# Design review: a minibinder against UspA

The starting design is a 78-residue minibinder that lays its first β-strand alongside a strand of the target, the universal stress protein UspA from Eggerthellaceae. All structures and changes in binding described here are computed predictions, not measurements.

Target sequence: MAVNTMLVAYDESEGAARALDMAASLAETNPQAHIDIVYVVPIPMLDEQQMVNFREILDMMLSDGEELLAEAGQRMGEDVAARTDSLLLTGTSPATEILKLIDQRDYDLVIVGNRGLSGLKEYMGSVSHKVLHGSSVPVLIAK

Starting binder: MRIFIIFPMELPHAFILDLYGRGGEFEFVEVYENLTKEEIEKVADKYEEKYGDDFRVFVDEPSGTVYIFRRLTEEEKQ

The two are predicted to dock like this:
Amino acid sequence: MAVNTMLVAYDESEGAARALDMAASLAETNPQAHIDIVYVVPIPMLDEQQMVNFREILDMMLSDGEELLAEAGQRMGEDVAARTDSLLLTGTSPATEILKLIDQRDYDLVIVGNRGLSGLKEYMGSVSHKVLHGSSVPVLIAK
Amino acid sequence: MRIFIIFPMELPHAFILDLYGRGGEFEFVEVYENLTKEEIEKVADKYEEKYGDDFRVFVDEPSGTVYIFRRLTEEEKQ
Repeated sequence: MAVNTMLVAYDESEGAARALDMAASLAETNPQAHIDIVYVVPIPMLDEQQMVNFREILDMMLSDGEELLAEAGQRMGEDVAARTDSLLLTGTSPATEILKLIDQRDYDLVIVGNRGLSGLKEYMGSVSHKVLHGSSVPVLIAK
Repeated sequence: MRIFIIFPMELPHAFILDLYGRGGEFEFVEVYENLTKEEIEKVADKYEEKYGDDFRVFVDEPSGTVYIFRRLTEEEKQ
């Protein structure tokens, strides 16, 4: 049985890069495979007026996130990248937004790294840990 | 690879248009309202055919409003 729809939780960490590499490898062996790469820009809870005042910072954070996702696409090779979409989400809790996405879409597999954005051991209970415990679909931890 | 920017909350049109138009890298092309998930995919397909990877799909998820932005060429940035 083939894995046809994969979600990769991505950031600048080495664990996220390994998660992406693993998803790409699975897609190379299954021409029907599709990958969503998700990166969540963490933003505070803001009302409409506060969002206007936050706009320039948000623009910078979105631009940085787009650049990160574009680099991920370049890492994957042309064939797999053509079957990949990048989802730049925003929210106050990255794990919550990823779990919402999992519940809203029909992924066969979610792939996460074993370390968070900081790369520190004590940060292992961050997004990856929360996704592992909250996911309604199988989760693969890339080590 | 297509890039979708997804907001989980409703935002004013003017805010979205200003957000992506300011850097001189992208310009607004079109807005669609009340799209279903399937219709969003069709719109993304249309603009991917037209612009390749040089476009962005901005989704206001609660309303199903989708904004299309395209990357300007170096000549157009002048």

Binder R2, F4 and I6 hold the strands together through backbone hydrogen bonds with target S86 and L88. Beside this pairing, the binder's first helix brings F15, D18, L19 and Y20 against a helical stretch of the target running from M51 to E66. Binder R2 and R56 form salt bridges with target D85 and E66, respectively.

Each candidate is made from the best design so far, called the parent sequence, and is compared with it. Mutations always refer to the binder.

## Candidate 1: P8S

Binder P8 sits in the loop just after the first strand, resting against target T90. With P8S, predicted affinity is essentially flat, and the parent sequence stays.

The serine only grazes target T90 and E97. The proline ring's contact appears to be dispensable.

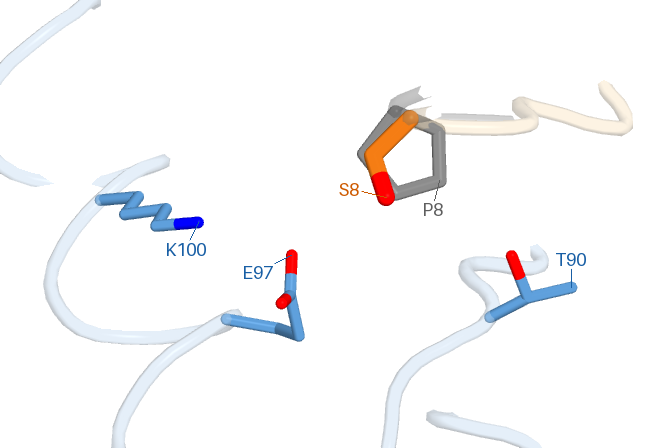
P8S near target T90, E97 and K100, with the old side chain in gray, the new one in orange and target residues in blue. In every panel, a dashed line is a polar contact in that particular model; the text counts only contacts that most of the models share.

## Candidate 2: M1L, P12T

Binder M1 lies against target G73, T84, D85 and S86, while P12, in the loop before the first helix, touches target E48. The predicted outcome for binding is a decline, so neither mutation is kept.

L1 retains target G73 and T84 and adds A81, but loses D85 and S86. T12 hydrogen-bonds to target E48, and binder F15 loses target L58. The new hydrogen bonding may not repay the lost packing, though neither mutation can be blamed individually.

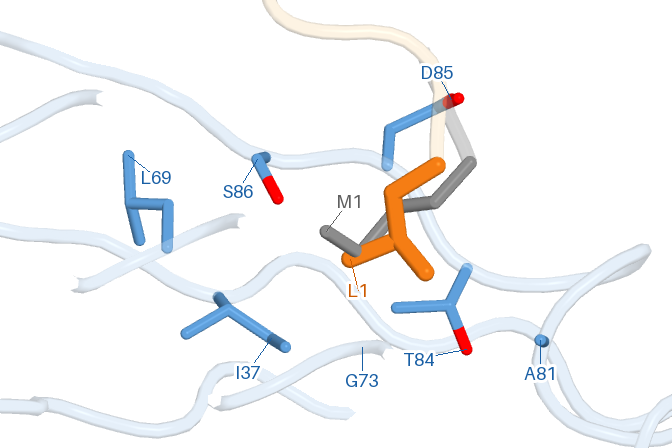
M1L among target G73, A81, T84, D85 and S86.

## Candidate 3: F4Y

Binder F4, in the first strand, rests its ring on target D85 and L87 while its backbone pairs with S86 and L88. Relative to the parent sequence, F4Y makes the predicted interaction far weaker and is dropped.

The candidate has no reliable bound arrangement. Tyrosine adds only a hydroxyl, which suggests that the site lacks either room or a hydrogen-bonding partner for it.

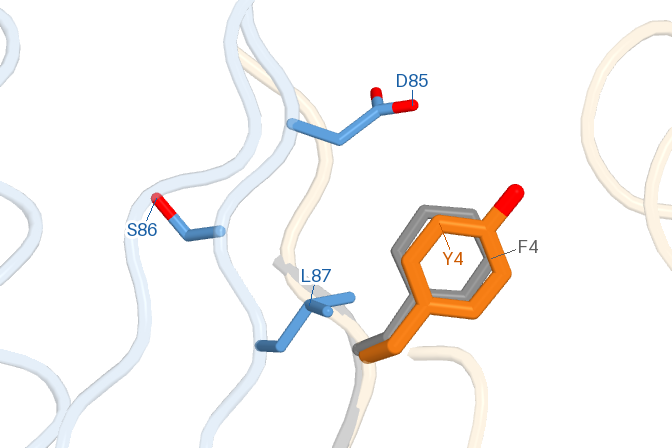
F4Y beside target D85, S86 and L87.

## Candidate 4: F4H, F7M, R56P

Besides F4 and its contacts with target D85 and L87, this candidate changes binder F7, which touches target L58, L62 and T90, and R56, the third-strand partner of target E66. Edited this way, the binder is expected to bind much less strongly, and the parent sequence stands.

Its placement on the target becomes uncertain. Histidine makes position 4 smaller and more polar, methionine removes a ring, and proline can disrupt a strand. Any of these could contribute.

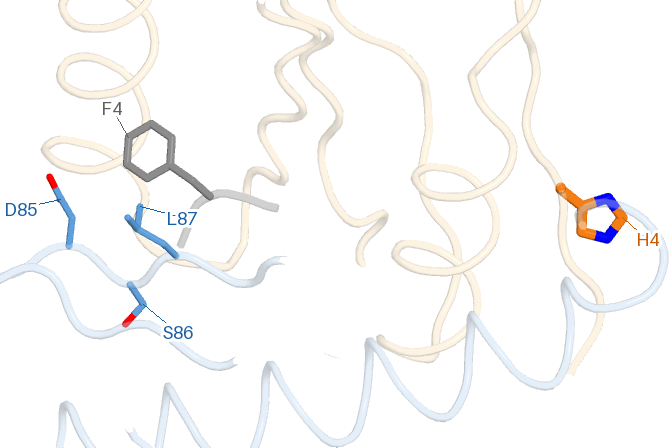
F4H laid onto the earlier design's pose, with target D85, S86 and L87.

## Candidate 5: I5E, M9W, L19N

Binder I5 contacts target L88 from the first strand, loop residue M9 brushes target I43, and L19 meets target D59 and L62 from the first helix. With all three mutations applied, predicted binding is greatly reduced, and the set is discarded.

No dependable complex emerges. Two hydrophobic side chains that face leucines become polar, a plausible cost, but the bulky tryptophan could also be responsible.

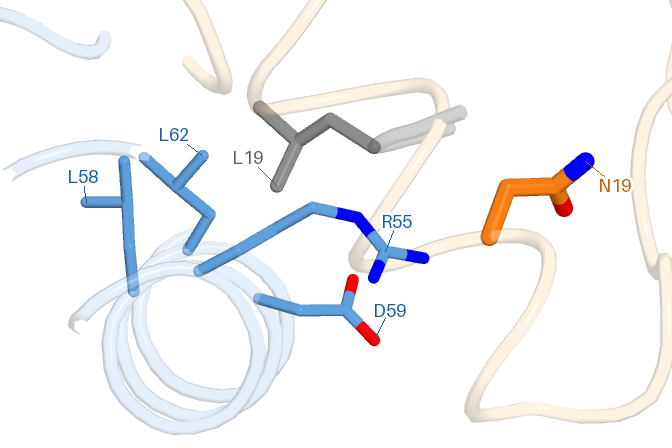
L19N laid onto the earlier design's pose, with target R55, L58, D59 and L62.

## Candidate 6: F4M, L19F, E61P

Binder F4 lies on target D85 and L87, L19 lies on target D59 and L62, and loop residue E61 is at the edge of contact with target Q104. Together, the mutations sharply weaken predicted binding and are not kept.

The binding geometry is unresolved. Positions 4 and 19 both stay hydrophobic, so shape may matter at one or both, although the new proline could instead distort its loop.

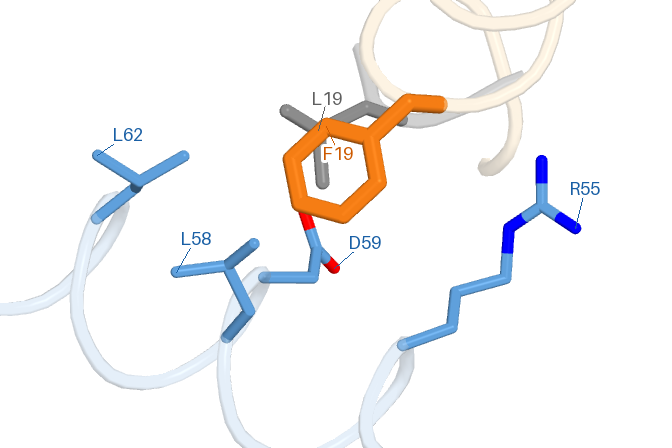
L19F beside target R55, L58, D59 and L62.

## Candidate 7: F4L

Here the binder's ring against target D85 and L87 is replaced by leucine, with no other change. Predicted affinity is far down, and the parent sequence is retained.

Again the binder has no well-defined position. Leucine is nonpolar but smaller and not flat. Taken with the tyrosine result, this suggests that the site needs phenylalanine's particular shape with no polar addition, which also fits the histidine and methionine candidates.

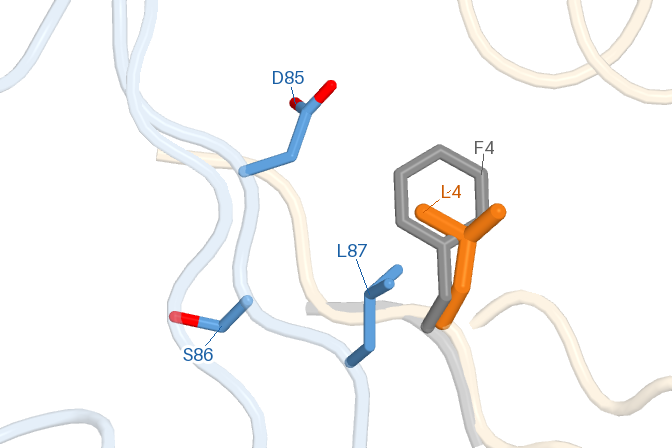
F4L beside target D85, S86 and L87.

## Candidate 8: F7Y, L11F, F15L

Binder F7 contacts target L58, L62 and T90, and loop residue L11 skims target M51. F15, in the first helix, spans target M51, V52, R55 and L58. The computed result is a decline in binding, so the parent sequence is unchanged.

Y7 makes no persistent contact. F11 settles against target M51, while L15 keeps only M51 and V52. A close approach between the like charges of binder K37 and target R105 also disappears. The lost packing at positions 7 and 15 probably outweighs these gains.

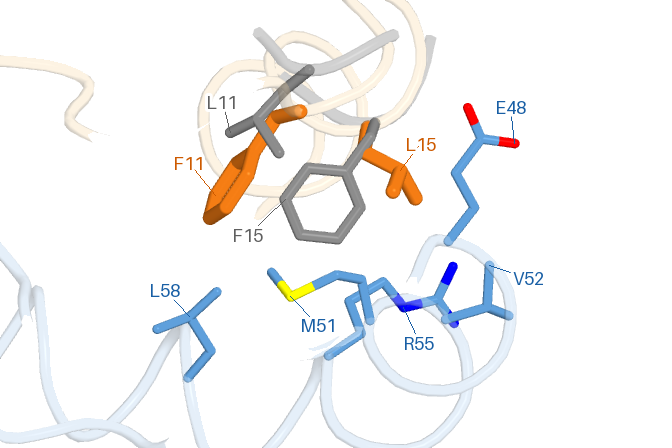
F15L and L11F with target E48, M51, V52, R55 and L58.

## Candidate 9: P8S, M9I

Both mutations fall in the loop after the binder's first strand, where P8 rests on target T90 and M9 lightly touches target I43. Relative to the parent sequence, the pair makes the predicted interaction stronger, and this candidate becomes the new parent.

S8 only brushes target T90 and E97, I9 has no stable contact, and binder L19 loses target L62. These contacts do not explain the gain. Since P8S alone makes little difference, M9I is implicated, either by itself or in combination with the serine.

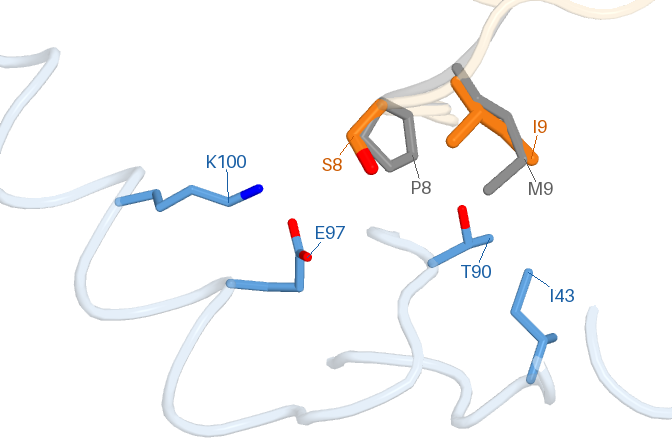
P8S and M9I with target I43, T90, E97 and K100.

## Candidate 10: F4L, S8Q, Y20R

Binder F4 sits on target D85 and L87, S8 lies just within reach of target T90 and E97, and Y20 hydrogen-bonds to target E66 from the first helix. With these mutations, the binder is expected to bind far less strongly, and none is carried forward.

No trustworthy docking remains. F4L has the same effect alone in candidate 7, so this result says little about the other two mutations.

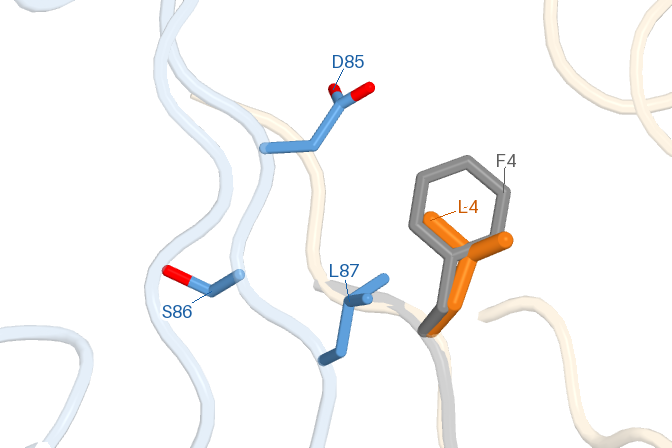
F4L with target D85, S86 and L87.

## Candidate 11: I6T

In the parent sequence, binder I6 contacts target L87 and L89, and its backbone pairs with L88 and T90. With I6T applied, predicted binding is reduced, and the isoleucine stays.

T6 preserves the pairing and the contact with target L89, and adds a backbone hydrogen bond to T90. Binder L19 also regains target L62. The contact with target L87 is lost, however. Threonine is branched like isoleucine but smaller and polar, so it probably covers this leucine surface less well.

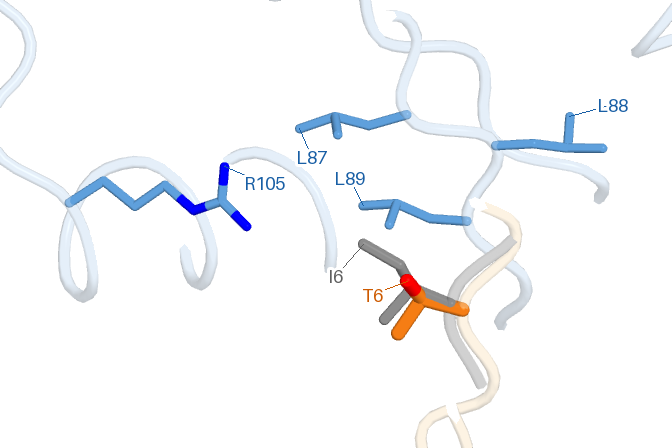
I6T with target L87, L88, L89 and R105.

## Candidate 12: F7L, A14E, F15W

Binder F7 touches target L58, L62 and T90. In the first helix, A14 has no lasting contact, and F15 meets target M51, R55 and L58. The three mutations together strengthen predicted binding, and all enter the parent sequence.

L7 touches only target L62, E14 still has no steady partner, and W15 lies on target M51 and R55. Elsewhere, binder I3 gains target E66 and A70, and S8 gains a backbone hydrogen bond to target T90. A smaller residue at 7 and a broader ring at 15 may let the strand seat better, but no single mutation can be credited.

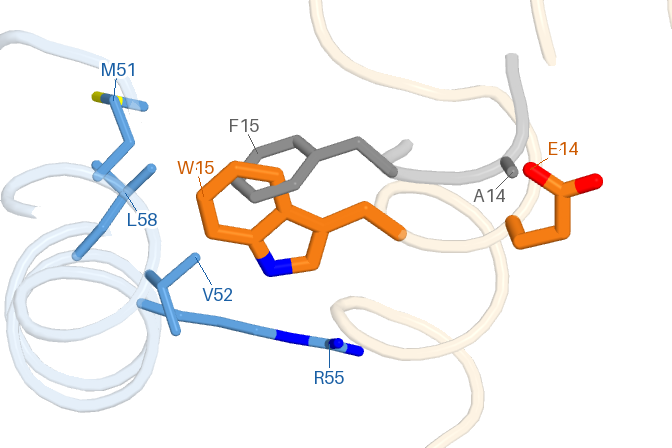
F15W and A14E with target M51, V52, R55 and L58.

## Candidate 13: R2L, I9V, R56K

Binder R2 forms a salt bridge with target D85 and pairs its backbone with S86. I9 now touches target I43, and R56 bridges to target E66. Predicted affinity for this candidate is sharply down, so the parent sequence holds.

The complex cannot be modelled reliably. I9V and R56K are conservative, whereas R2L removes the charge facing target D85. That makes R2L the likeliest cause, though it is not tested alone.

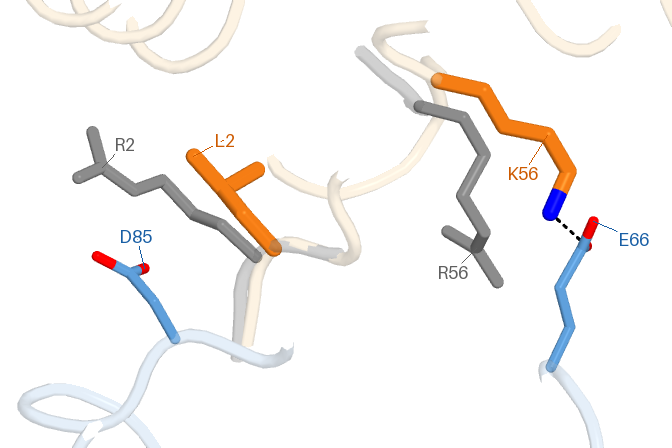
R2L and R56K with target E66 and D85.

## Candidate 14: R2H, R22W

Binder R2 is the salt-bridge partner of target D85, while R22, in the loop after the first helix, makes only marginal contact with target D59. The predicted outcome is a steep decline in binding, and both mutations are set aside.

The binder's position is left in doubt. Histidine is shorter than arginine and mostly uncharged, so it would probably not sustain the salt bridge. A cost from the tryptophan cannot be excluded.

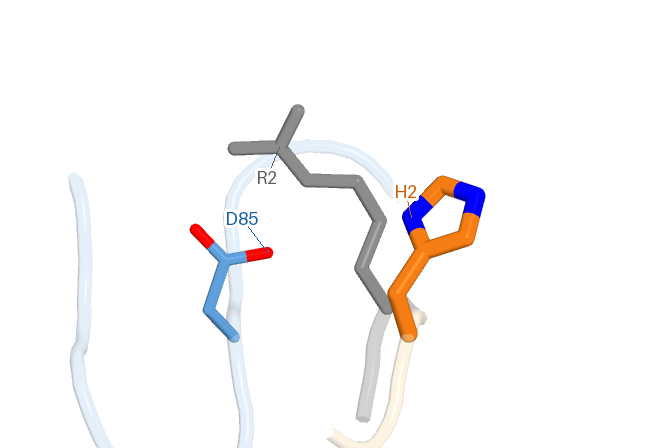
R2H beside target D85.

## Candidate 15: F26Y

Binder F26, in the second strand, just reaches target E66. Relative to the parent sequence, F26Y leaves the predicted interaction about as strong, and it is not adopted.

Y26 hydrogen-bonds to target E66. That glutamate already has binder Y20 and R56 as partners, so another may add little.

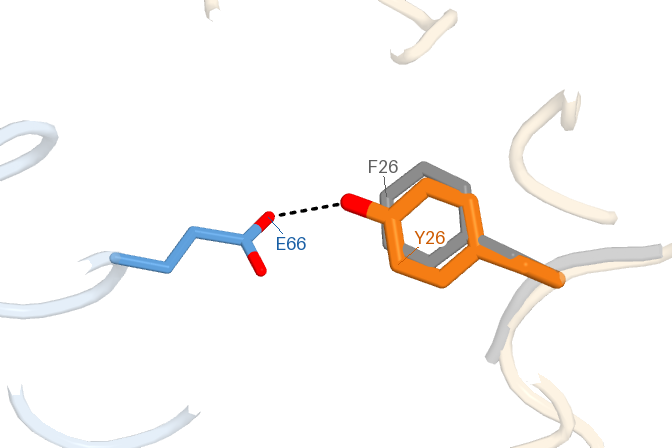
F26Y beside target E66.

## Candidate 16: R56L

Binder R56 reaches from the third strand to lie against target E66 and form a salt bridge with it. With R56L, the binder is expected to bind more strongly, and this candidate becomes the parent sequence.

L56 makes no consistent target contact, but the first strand's contacts shift. Binder M1 gains a backbone hydrogen bond with target A81, R2 gains one to target S86, and I5 meets target E66, while I3 loses E66 and A70. Leucine suits a strand and may help this edge settle, apparently outweighing the salt bridge. The earlier proline and lysine here come with other mutations, so they do not show that arginine is needed.

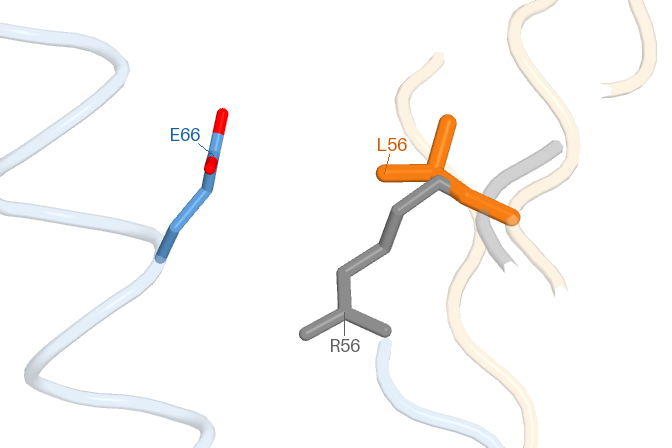
R56L beside target E66.

## Candidate 17: M1T, R2I, Y20I

Binder M1 contacts target G73, A81, T84, D85 and S86. R2 bridges to target D85 and pairs with T84 and S86, while Y20 touches and hydrogen-bonds to target E66. With these mutations applied, modelled binding is greatly reduced, and the parent sequence remains.

No credible bound structure results. The set shortens the first side chain and removes both a charge and a hydroxyl, so several losses probably combine.

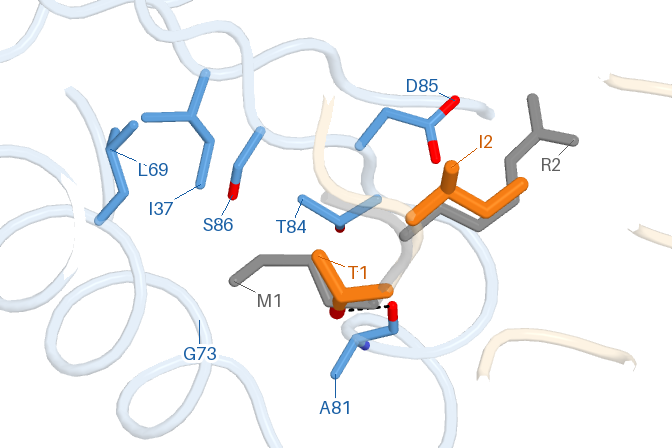
M1T and R2I with target G73, A81, T84, D85 and S86.

## Candidate 18: R2N

This candidate changes only binder R2, with its salt bridge to target D85 and backbone bonds to T84 and S86. R2N severely weakens predicted binding and is rejected.

The binder has no settled placement. Asparagine can hydrogen-bond but lacks arginine's reach and charge. Position 2 therefore seems to need a long, positive side chain, consistent with the leucine, histidine and isoleucine candidates.

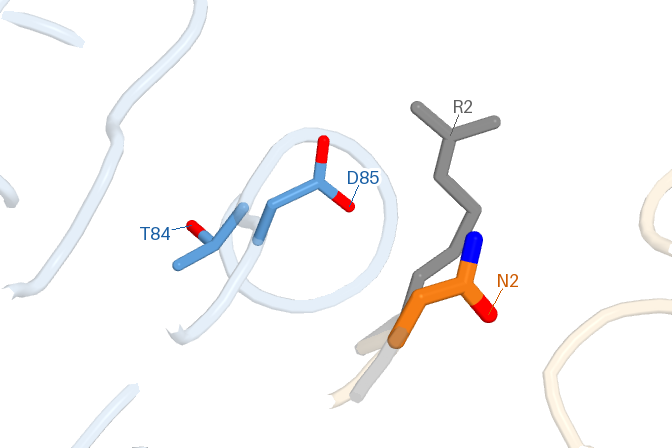
R2N with target T84 and D85.

## The final design

The best design is candidate 16, which carries F7L, S8 in place of proline, M9I, A14E, F15W and R56L. Its predicted binding is far better than that of the starting design, and its interface is modelled with confidence.

Final binder: MRIFIILSIELPHEWILDLYGRGGEFEFVEVYENLTKEEIEKVADKYEEKYGDDFLVFVDEPSGTVYIFRRLTEEEKQ

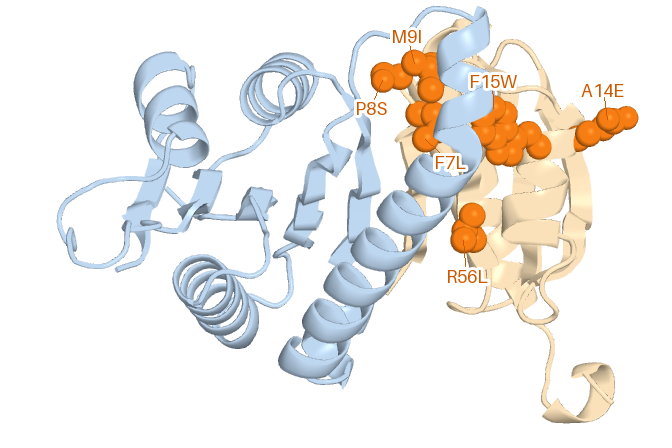
The final complex, with the target in pale blue, the binder in pale orange and side chains that differ from the start as orange spheres.

## What this target wants from a binder

The predictions favor a strand paired along target T84 to T90. The clearest requirements, each tested by single mutations, are arginine at binder position 2 facing target D85, phenylalanine at 4 over D85 and L87, and a hydrophobic residue such as isoleucine at 6 beside L89.

Other preferences are less certain because they rest on combined mutations or modelled contacts. In the final design, binder M1 covers the strand's end near target A81, I5 meets target L88, S8 hydrogen-bonds to target T90, and I9 touches target I43 and M51. Leucine at 7 accompanies tryptophan at 15, which lies on target M51 and R55 and hydrogen-bonds to D59. Binder D18 pairs with target R55, L19 touches target D59, and Y20 hydrogen-bonds to target E66.

The predictions argue against removing the charge at position 2, making even conservative swaps at 4, or putting a small polar residue at 6. They also give little reason to crowd target E66 with polar partners: an extra hydrogen bond from position 26 brings no clear gain, and leucine at 56 is favored over the salt-bridging arginine.